# Mutating a nanobody against YlqD

The target is YlqD, a protein from Bacillaceae, possibly represented here by a single domain. The binding site spans helical surfaces and the strands and loop beside them.

Target sequence: MKIIKKIAVKQVLTEESKRVISHKLQFEGSQLRKECEQLLFEMKKAERSTKGKFNALRTSFLKEIERREAKLKSIEFQLEQLEIVPLGTEIKESEVEAILEIKEGDHWDKIAKEIIVENGIVKEIRRG

Starting nanobody: QVQLQESGGGLVQAGGSLRLSCAASGRTDSILAMGWFRQAPGTEREFVAAINRSTGITYYADSVKGRFTISIDKAKNTVYLQMNSLKPEDTAVYYCAALSLTGTLSLSFYWGQGTQVTVSS

Here is the predicted structure of the unmutated complex.
């Protein structure tokens, strides 16, 4: 008889996997900084073309800039927190659905529970 | 994935104390760190305190060091912020936050709805 079971996928945090995570955050940060620069440029351009009645439009631009600056501060915090997590820490990243075959006499507690991934390799399939 | 629910906000006199709680639910075993941010009207959201879930290492903003204490109950997936010697400038909406590992070596940052803390002079 075949059953479907959700299996946890855990990442081992290594120098390499931390570097991969950091690079993604740094790239997101660079994109946000570019967006802030573009918003500032567009705000100044609109300011020149609308005379002195610009307050509502300025507020809208500043709100969008503030949202992105808040995300940038969050990214800096995320990078700091990642750095202090000990190497070798296992953290659940996702779940997968596994098709498992069972029969009479099988040990229920020996069914696969989680998959441990280290540097892109399935390091271990843990059983109960 | 991660849902955060704050409680414990309210009105307090300067010099008083409050204890905030934040219960995490959902994919709580993916959480690397939990913490608190705050935002007063017309200001940016600012960091207050954080705790690393696996090590228990804590961080504090300079403005709250010695007055606030963060702690975690891992079994309940709940973080606490004990706020002592409160000042009017501590008045803000306090947001719980969680940093979680998500799909394909990515981090996600989750926010609670916020709880109002008002410190009267």
């Amino acid at each position: 008889m075949k059953i479907i079971k959700k299996i946890a996928v855990k990442q081992v945090l290594t120098e390499e996997s931390k570097r991969v995570i950091s690079h993604k955050l740094q790239f997101e940060g660079s994109q946000l900084r570019k967006e802030c620069e573009q918003l500032l440029f567009e705000m100044k351009k609109a300011e020149r073309s609308t005379k002195g009645k610009f307050n509502a439009l300025r507020t809208s631009f500043l709100k969008e800039i503030e949202r992105r600056e808040a995300k940038l501060k969050s990214i800096e915090f995320q990078l700091e927190q990642l750095e202090i997590v000990p190497l070798g820490t296992e953290i659940k990243e996702s779940e997968v659905e596994a098709i498992l075959e069972i029969k009479e006499g099988d040990h229920w507690d020996k069914i696969a529970k989680e998959i441990i991934v280290e540097n892109g390799i399935v390091k271990e399939i843990r059983r109960g | 994935q991660v849902q955060l629910q704050e409680s414990g906000g309210g009105l307090v006199q300067a010099g008083g104390s409050l204890r905030l709680s934040c219960a995490a639910s959902g994919r709580t075993d993916s959480i690397l760190a939990m913490g608190w941010f705050r935002q007063a009207p017309g200001t940016e959201r600012e960091f207050v305190a954080a705790i690393n879930r696996s090590t228990g290492i804590t961080y504090y903003a300079d403005s709250v060091k010695g007055r606030f204490t963060i702690s975690i109950d891992k079994a309940k997936n709940t973080v606490y912020l004990q706020m002592n010697s409160l000042k009017p400038e501590d008045t803000a909406v306090y947001y719980c936050a969680a940093l979680s590992l998500t799909g394909t070596l990515s981090l996600s940052f989750y926010w609670g709805q916020g709880t109002q803390v008002t410190v009267s002079s």

Numbering runs sequentially along each chain, without an antibody scheme. However plausible they look, all structures and binding effects here are computed, not measured. Each step mutates the current lead, initially the starting nanobody, and is judged against it. Mutated positions always belong to the binder.

## Step 1: L32F and S54D

In CDR1, L32 packs against target V85 and I91, while S54 in CDR2 grazes V85 and P86. What happens with phenylalanine and aspartate there?

The pair is predicted to be severely damaging, and no reliable complex emerges. The ring may crowd a leucine-sized space, but either mutation could be responsible.

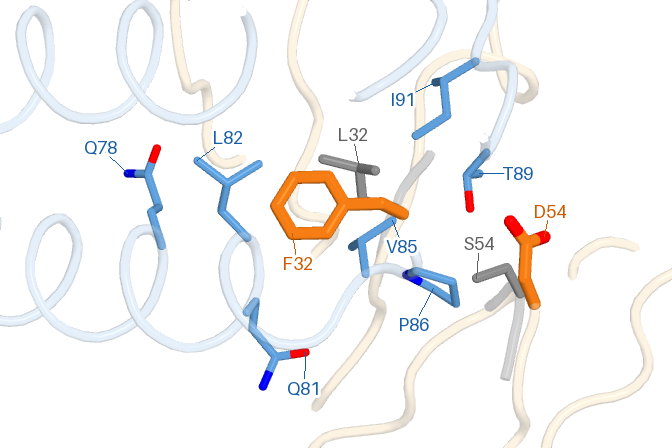
L32F and S54D overlaid on the earlier pose near V85, P86 and I91, with old side chains gray, new ones orange and target residues blue. Only one of the repeated predictions is pictured each time, with dashes for its possible hydrogen bonds; a bond that most other predictions lack is treated as absent in the text.

## Step 2: N52L and L105D

N52 in CDR2 rests on target I84. L105 in CDR3 packs against Q11, S17, V20 and I21, and its backbone hydrogen-bonds to K24 and E93. How does this double mutant fare?

It is predicted to be very harmful, leaving the binding mode uncertain. A charge against V20 and I21 is a plausible cause, though N52L may contribute.

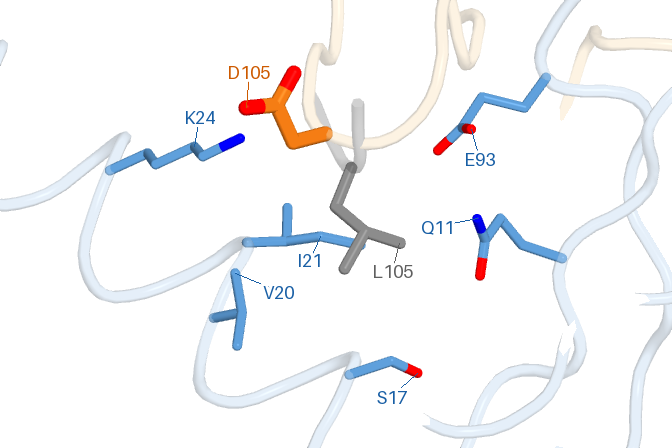
L105D overlaid on the earlier pose beside target V20, I21 and K24.

## Step 3: T104G

T104 in CDR3 hydrogen-bonds to target K24 through its backbone. What does removing its side chain do?

The mutation is predicted to be beneficial and joins the current lead. G104 bonds through its backbone to both K24 and E93, while binder L105 loses its bond to K24. Glycine's flexibility probably lets the loop settle more comfortably.

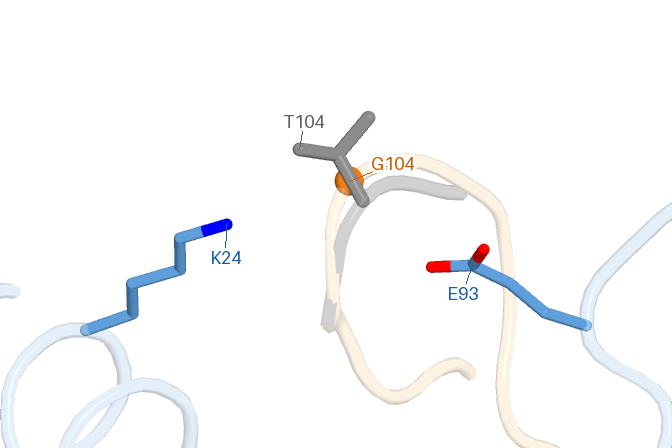
T104G with target K24 and E93.

## Step 4: Y59K

Y59 in CDR2 lies against target Q81 and I84. Can lysine replace its ring?

The swap is predicted to be advantageous and is carried forward. K59 forms a salt bridge with target E80, and this charge pairing apparently outweighs the lost packing.

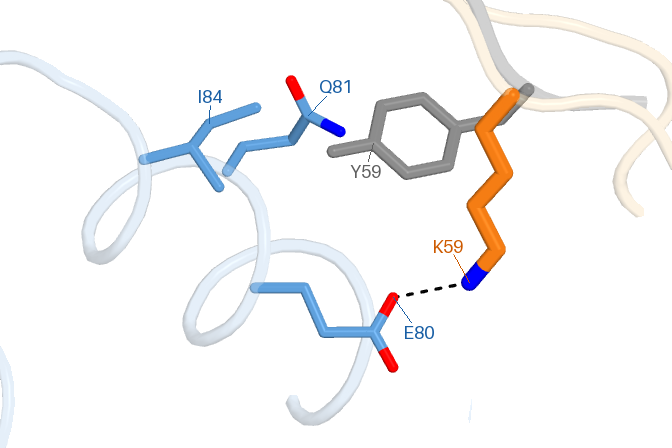
Y59K with target E80, Q81 and I84.

## Step 5: L105D

L105 now contacts target Q11, V20 and I21, with a backbone bond to E93. What does aspartate do on its own?

It is predicted to be deleterious, so leucine stays. D105 makes a salt bridge and a backbone hydrogen bond with target K24 but abandons the packing, and CDR1 contacts shift, with binder L32 leaving V85. The charge pair seemingly cannot repay the loss of nonpolar contact.

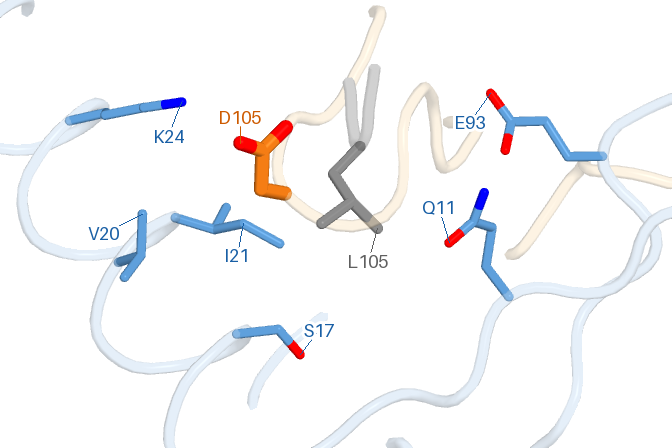
L105D with target V20, I21, K24 and E93.

## Step 6: L105P

How does proline compare with the same leucine, which covers target Q11, V20 and I21?

This mutation is predicted to be highly damaging. P105 touches S17 and I21 but loses Q11, V20 and the bond to E93, while binder D29 releases target K92. Proline's short reach and missing backbone NH probably both matter.

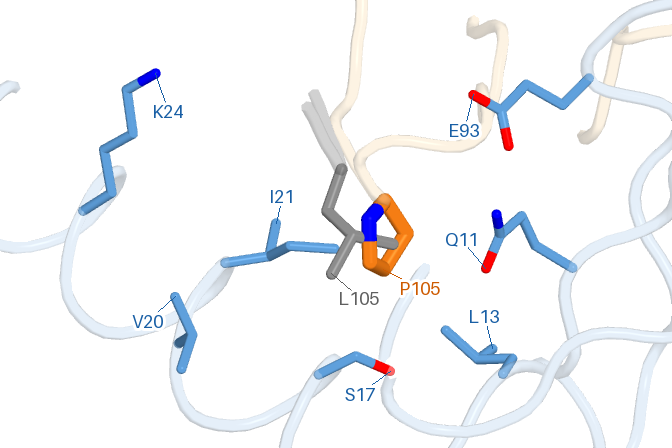
L105P with target S17, V20, I21 and E93.

## Step 7: L99I

L99 in CDR3 sits against target Q78 and Q81. Does moving its branch point matter?

Isoleucine is predicted to be tolerated, with no clear gain, and is not kept. I99 retains both contacts and adds target F77, while binder D29 loses its backbone bond to K92. The site appears to accept either shape.

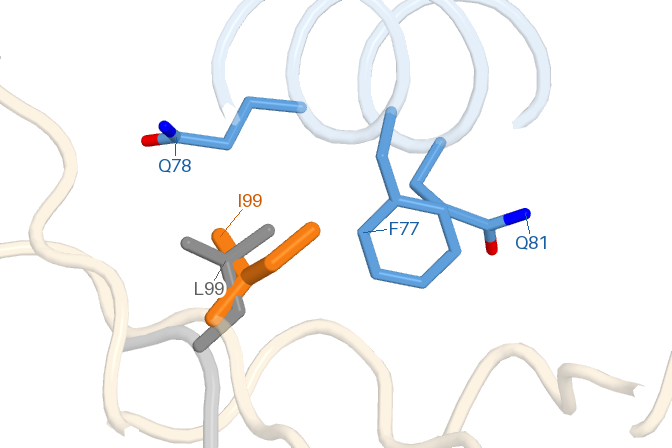
L99I with target F77, Q78 and Q81.

## Step 8: L32R and T102L

L32 leans on target V85 and I91, and T102 in CDR3 only brushes E93. What follows from arginine and leucine at these positions?

Together they are predicted to be strongly deleterious, with no dependable docking. As with L32F, a larger residue may fit poorly, here also bringing charge to a nonpolar patch, but neither mutation is isolated.

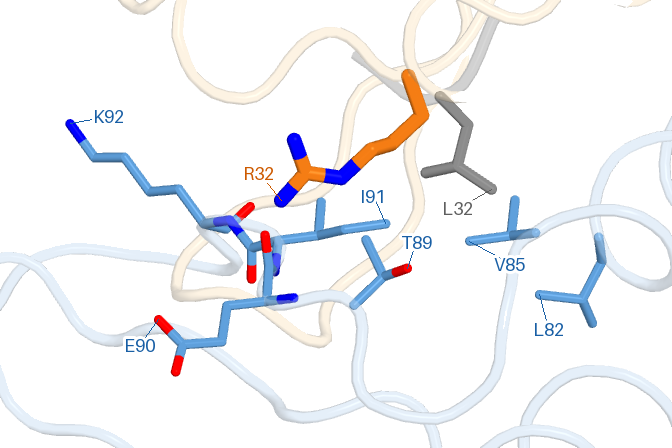
L32R overlaid on the earlier pose near target L82, V85 and I91.

## Step 9: R27S and S100A

R27 in CDR1 now lies near the like charge of target K92, and S100 in CDR3 has no lasting target contact. What do two smaller residues bring?

The combination is predicted to be helpful, and both mutations enter the current lead. S27 just skims K92, A100 makes no stable contact, and binder D29 loses its salt bridge to K92. Reduced repulsion could explain the gain, although alanine might also influence the loop's shape.

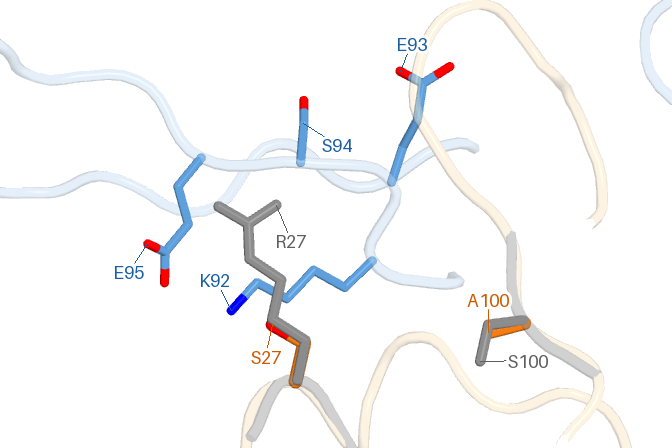
R27S and S100A near target K92 and E93.

## Step 10: L105P

In this background, L105 packs against target Q11, S17, V20 and I21 and bonds to E93. How does proline do here?

Again it is predicted to be very harmful. P105 keeps only the I21 packing and gains a backbone bond to K24, while both it and binder G104 lose their bonds to E93. The rigid ring likely distorts the loop and leaves the patch poorly covered.

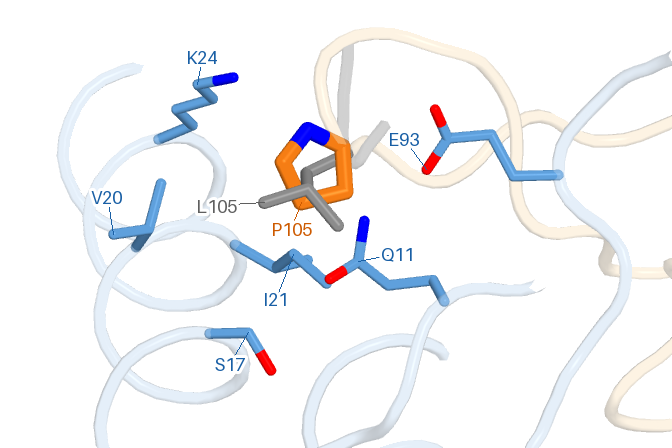
L105P with target V20, I21, K24 and E93.

## Step 11: L101D and L107I

Within CDR3, L101 contacts target Q11, I91 and E93, and L107 contacts I21. What is the effect of mutating both?

The result is predicted to be severely damaging, and the model finds no convincing placement. Aspartate near nonpolar I91 and acidic E93 is a reasonable suspect, but isoleucine's share is unknown.

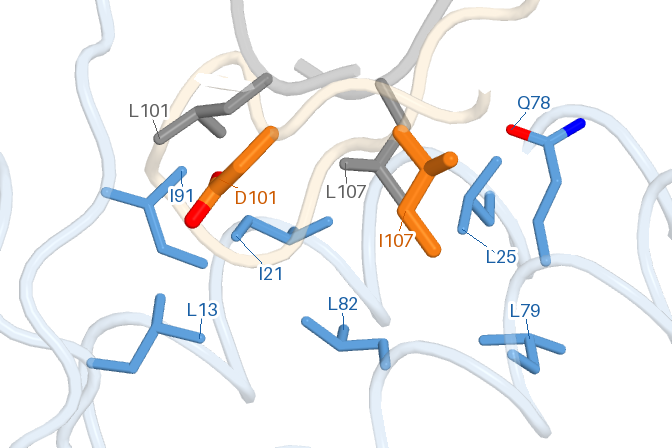
L101D and L107I overlaid on the earlier pose near target I21, L25, L82 and I91.

## Step 12: L107D

Can aspartate alone stand in for L107 against target I21?

It is predicted to be strongly deleterious, again without a trustworthy complex. With target L25 and L82 also nearby, the carboxylate would probably shed water without finding a compensating partner.

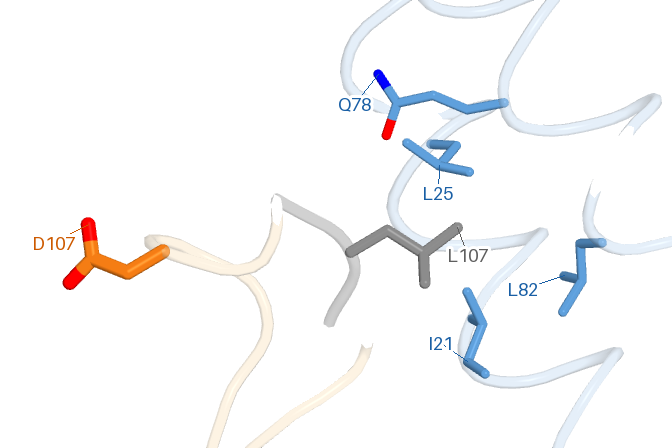
L107D overlaid on the earlier pose near target I21, L25, Q78 and L82.

## Step 13: S54R

S54 makes only glancing contact with target V85 and P86. What does a long, basic side chain change?

The mutation is predicted to be neutral, and serine remains. R54 packs against V85, but this peripheral contact seems to add little.

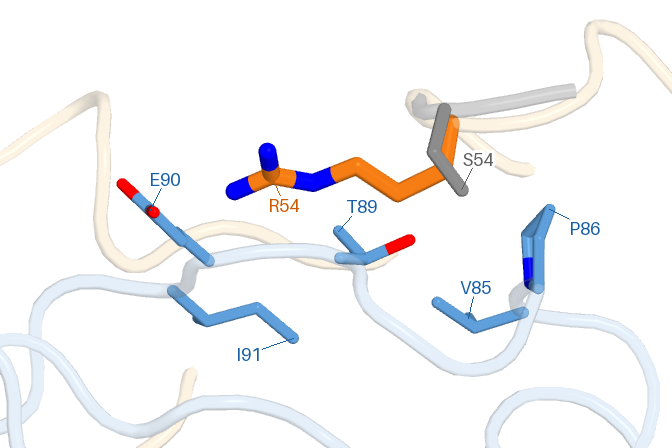
S54R with target V85 and P86.

## Step 14: K59R and L99T

K59 pairs with target E80, and L99 rests on Q78 and Q81. How do arginine and threonine compare?

They are predicted to be harmless but bring no clear improvement, so neither is adopted. R59 preserves the salt bridge, while T99 packs against F77 and Q78 and hydrogen-bonds to Q78. Both seem adequate substitutes, though opposing effects could cancel.

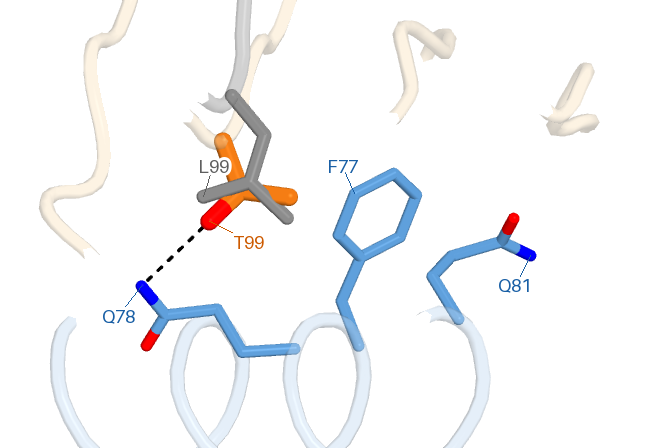
L99T with target F77, Q78 and Q81.

## Step 15: L105R and S106T

L105 covers the target patch around V20 and I21, and its neighbor S106 hydrogen-bonds to K24. What happens when both change?

This pair is predicted to be highly damaging. R105 merely grazes S17, I21, N119 and G120, T106 has no persistent contact, and CDR1 loses hydrogen bonds to K92. Lost leucine packing would fit the earlier results, though the missing K24 bond may also count.

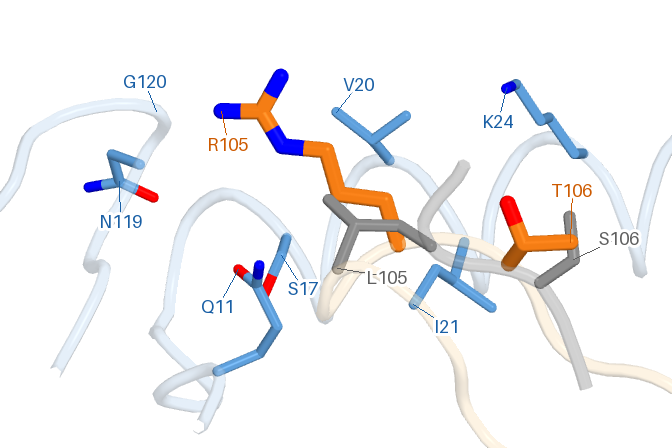
L105R and S106T near target S17, I21, K24 and N119.

## Step 16: L101H and L105Y

L101 touches target Q11, I91 and E93, and L105 touches Q11, S17, V20 and I21. Can aromatic rings fill these roles?

The mutations are jointly predicted to be very harmful. H101 retains Q11 and I91, Y105 retains only S17 and V20, and hydrogen bonds to E93 and K92 disappear. Flat rings may fit less well than leucines, though the effects cannot be separated.

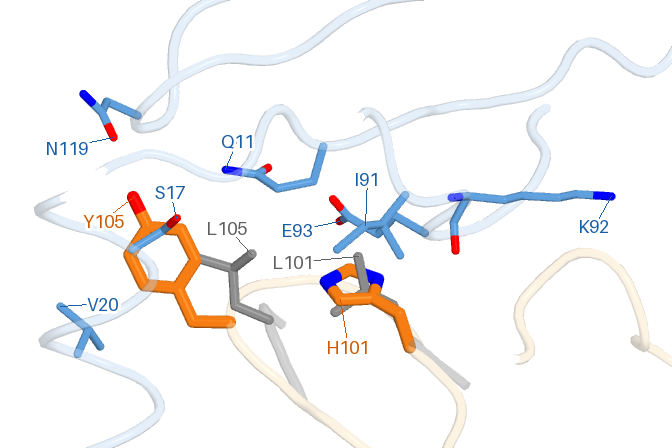
L101H and L105Y near target Q11, S17, V20 and I91.

## The final design

The best design carries R27S, Y59K, S100A and T104G. It is predicted to bind far better than the start, with a confidently modelled interface.

Final sequence: QVQLQESGGGLVQAGGSLRLSCAASGSTDSILAMGWFRQAPGTEREFVAAINRSTGITKYADSVKGRFTISIDKAKNTVYLQMNSLKPEDTAVYYCAALALTGGLSLSFYWGQGTQVTVSS

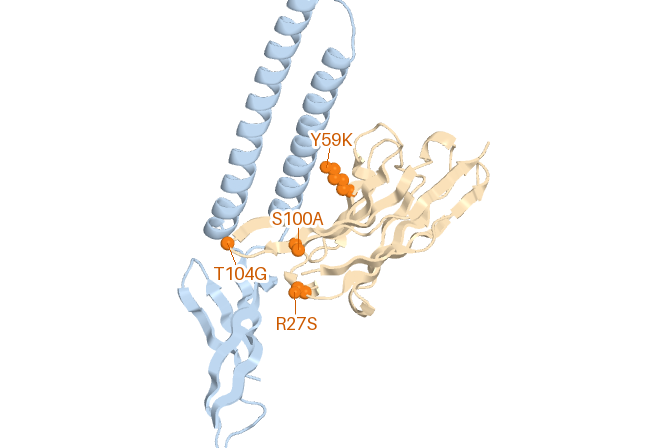
The final complex, with the target pale blue, the binder pale orange and mutated side chains as orange spheres.

## What this target wants

The predictions favor leucine at binder position 105, against target V20 and I21, and a nonpolar residue at 107, against I21. They also support keeping L32 and L101 around target I91, although these are changed only in pairs. Binder F47 and F109 cover target F77, but their importance is untested.

Among the remaining contacts, the models favor glycine at 104, bonding to target K24 and E93, and a positive charge at 59, facing E80. S27 with A100 is preferred as a pair, while positions 54 and 99 allow some variation.

The predictions argue against aspartate at 105 or 107 and proline at 105, and more tentatively against charged or aromatic replacements for L32, L101 and L105. A salt bridge appears useful at target E80, but not when it costs the packing on V20 and I21.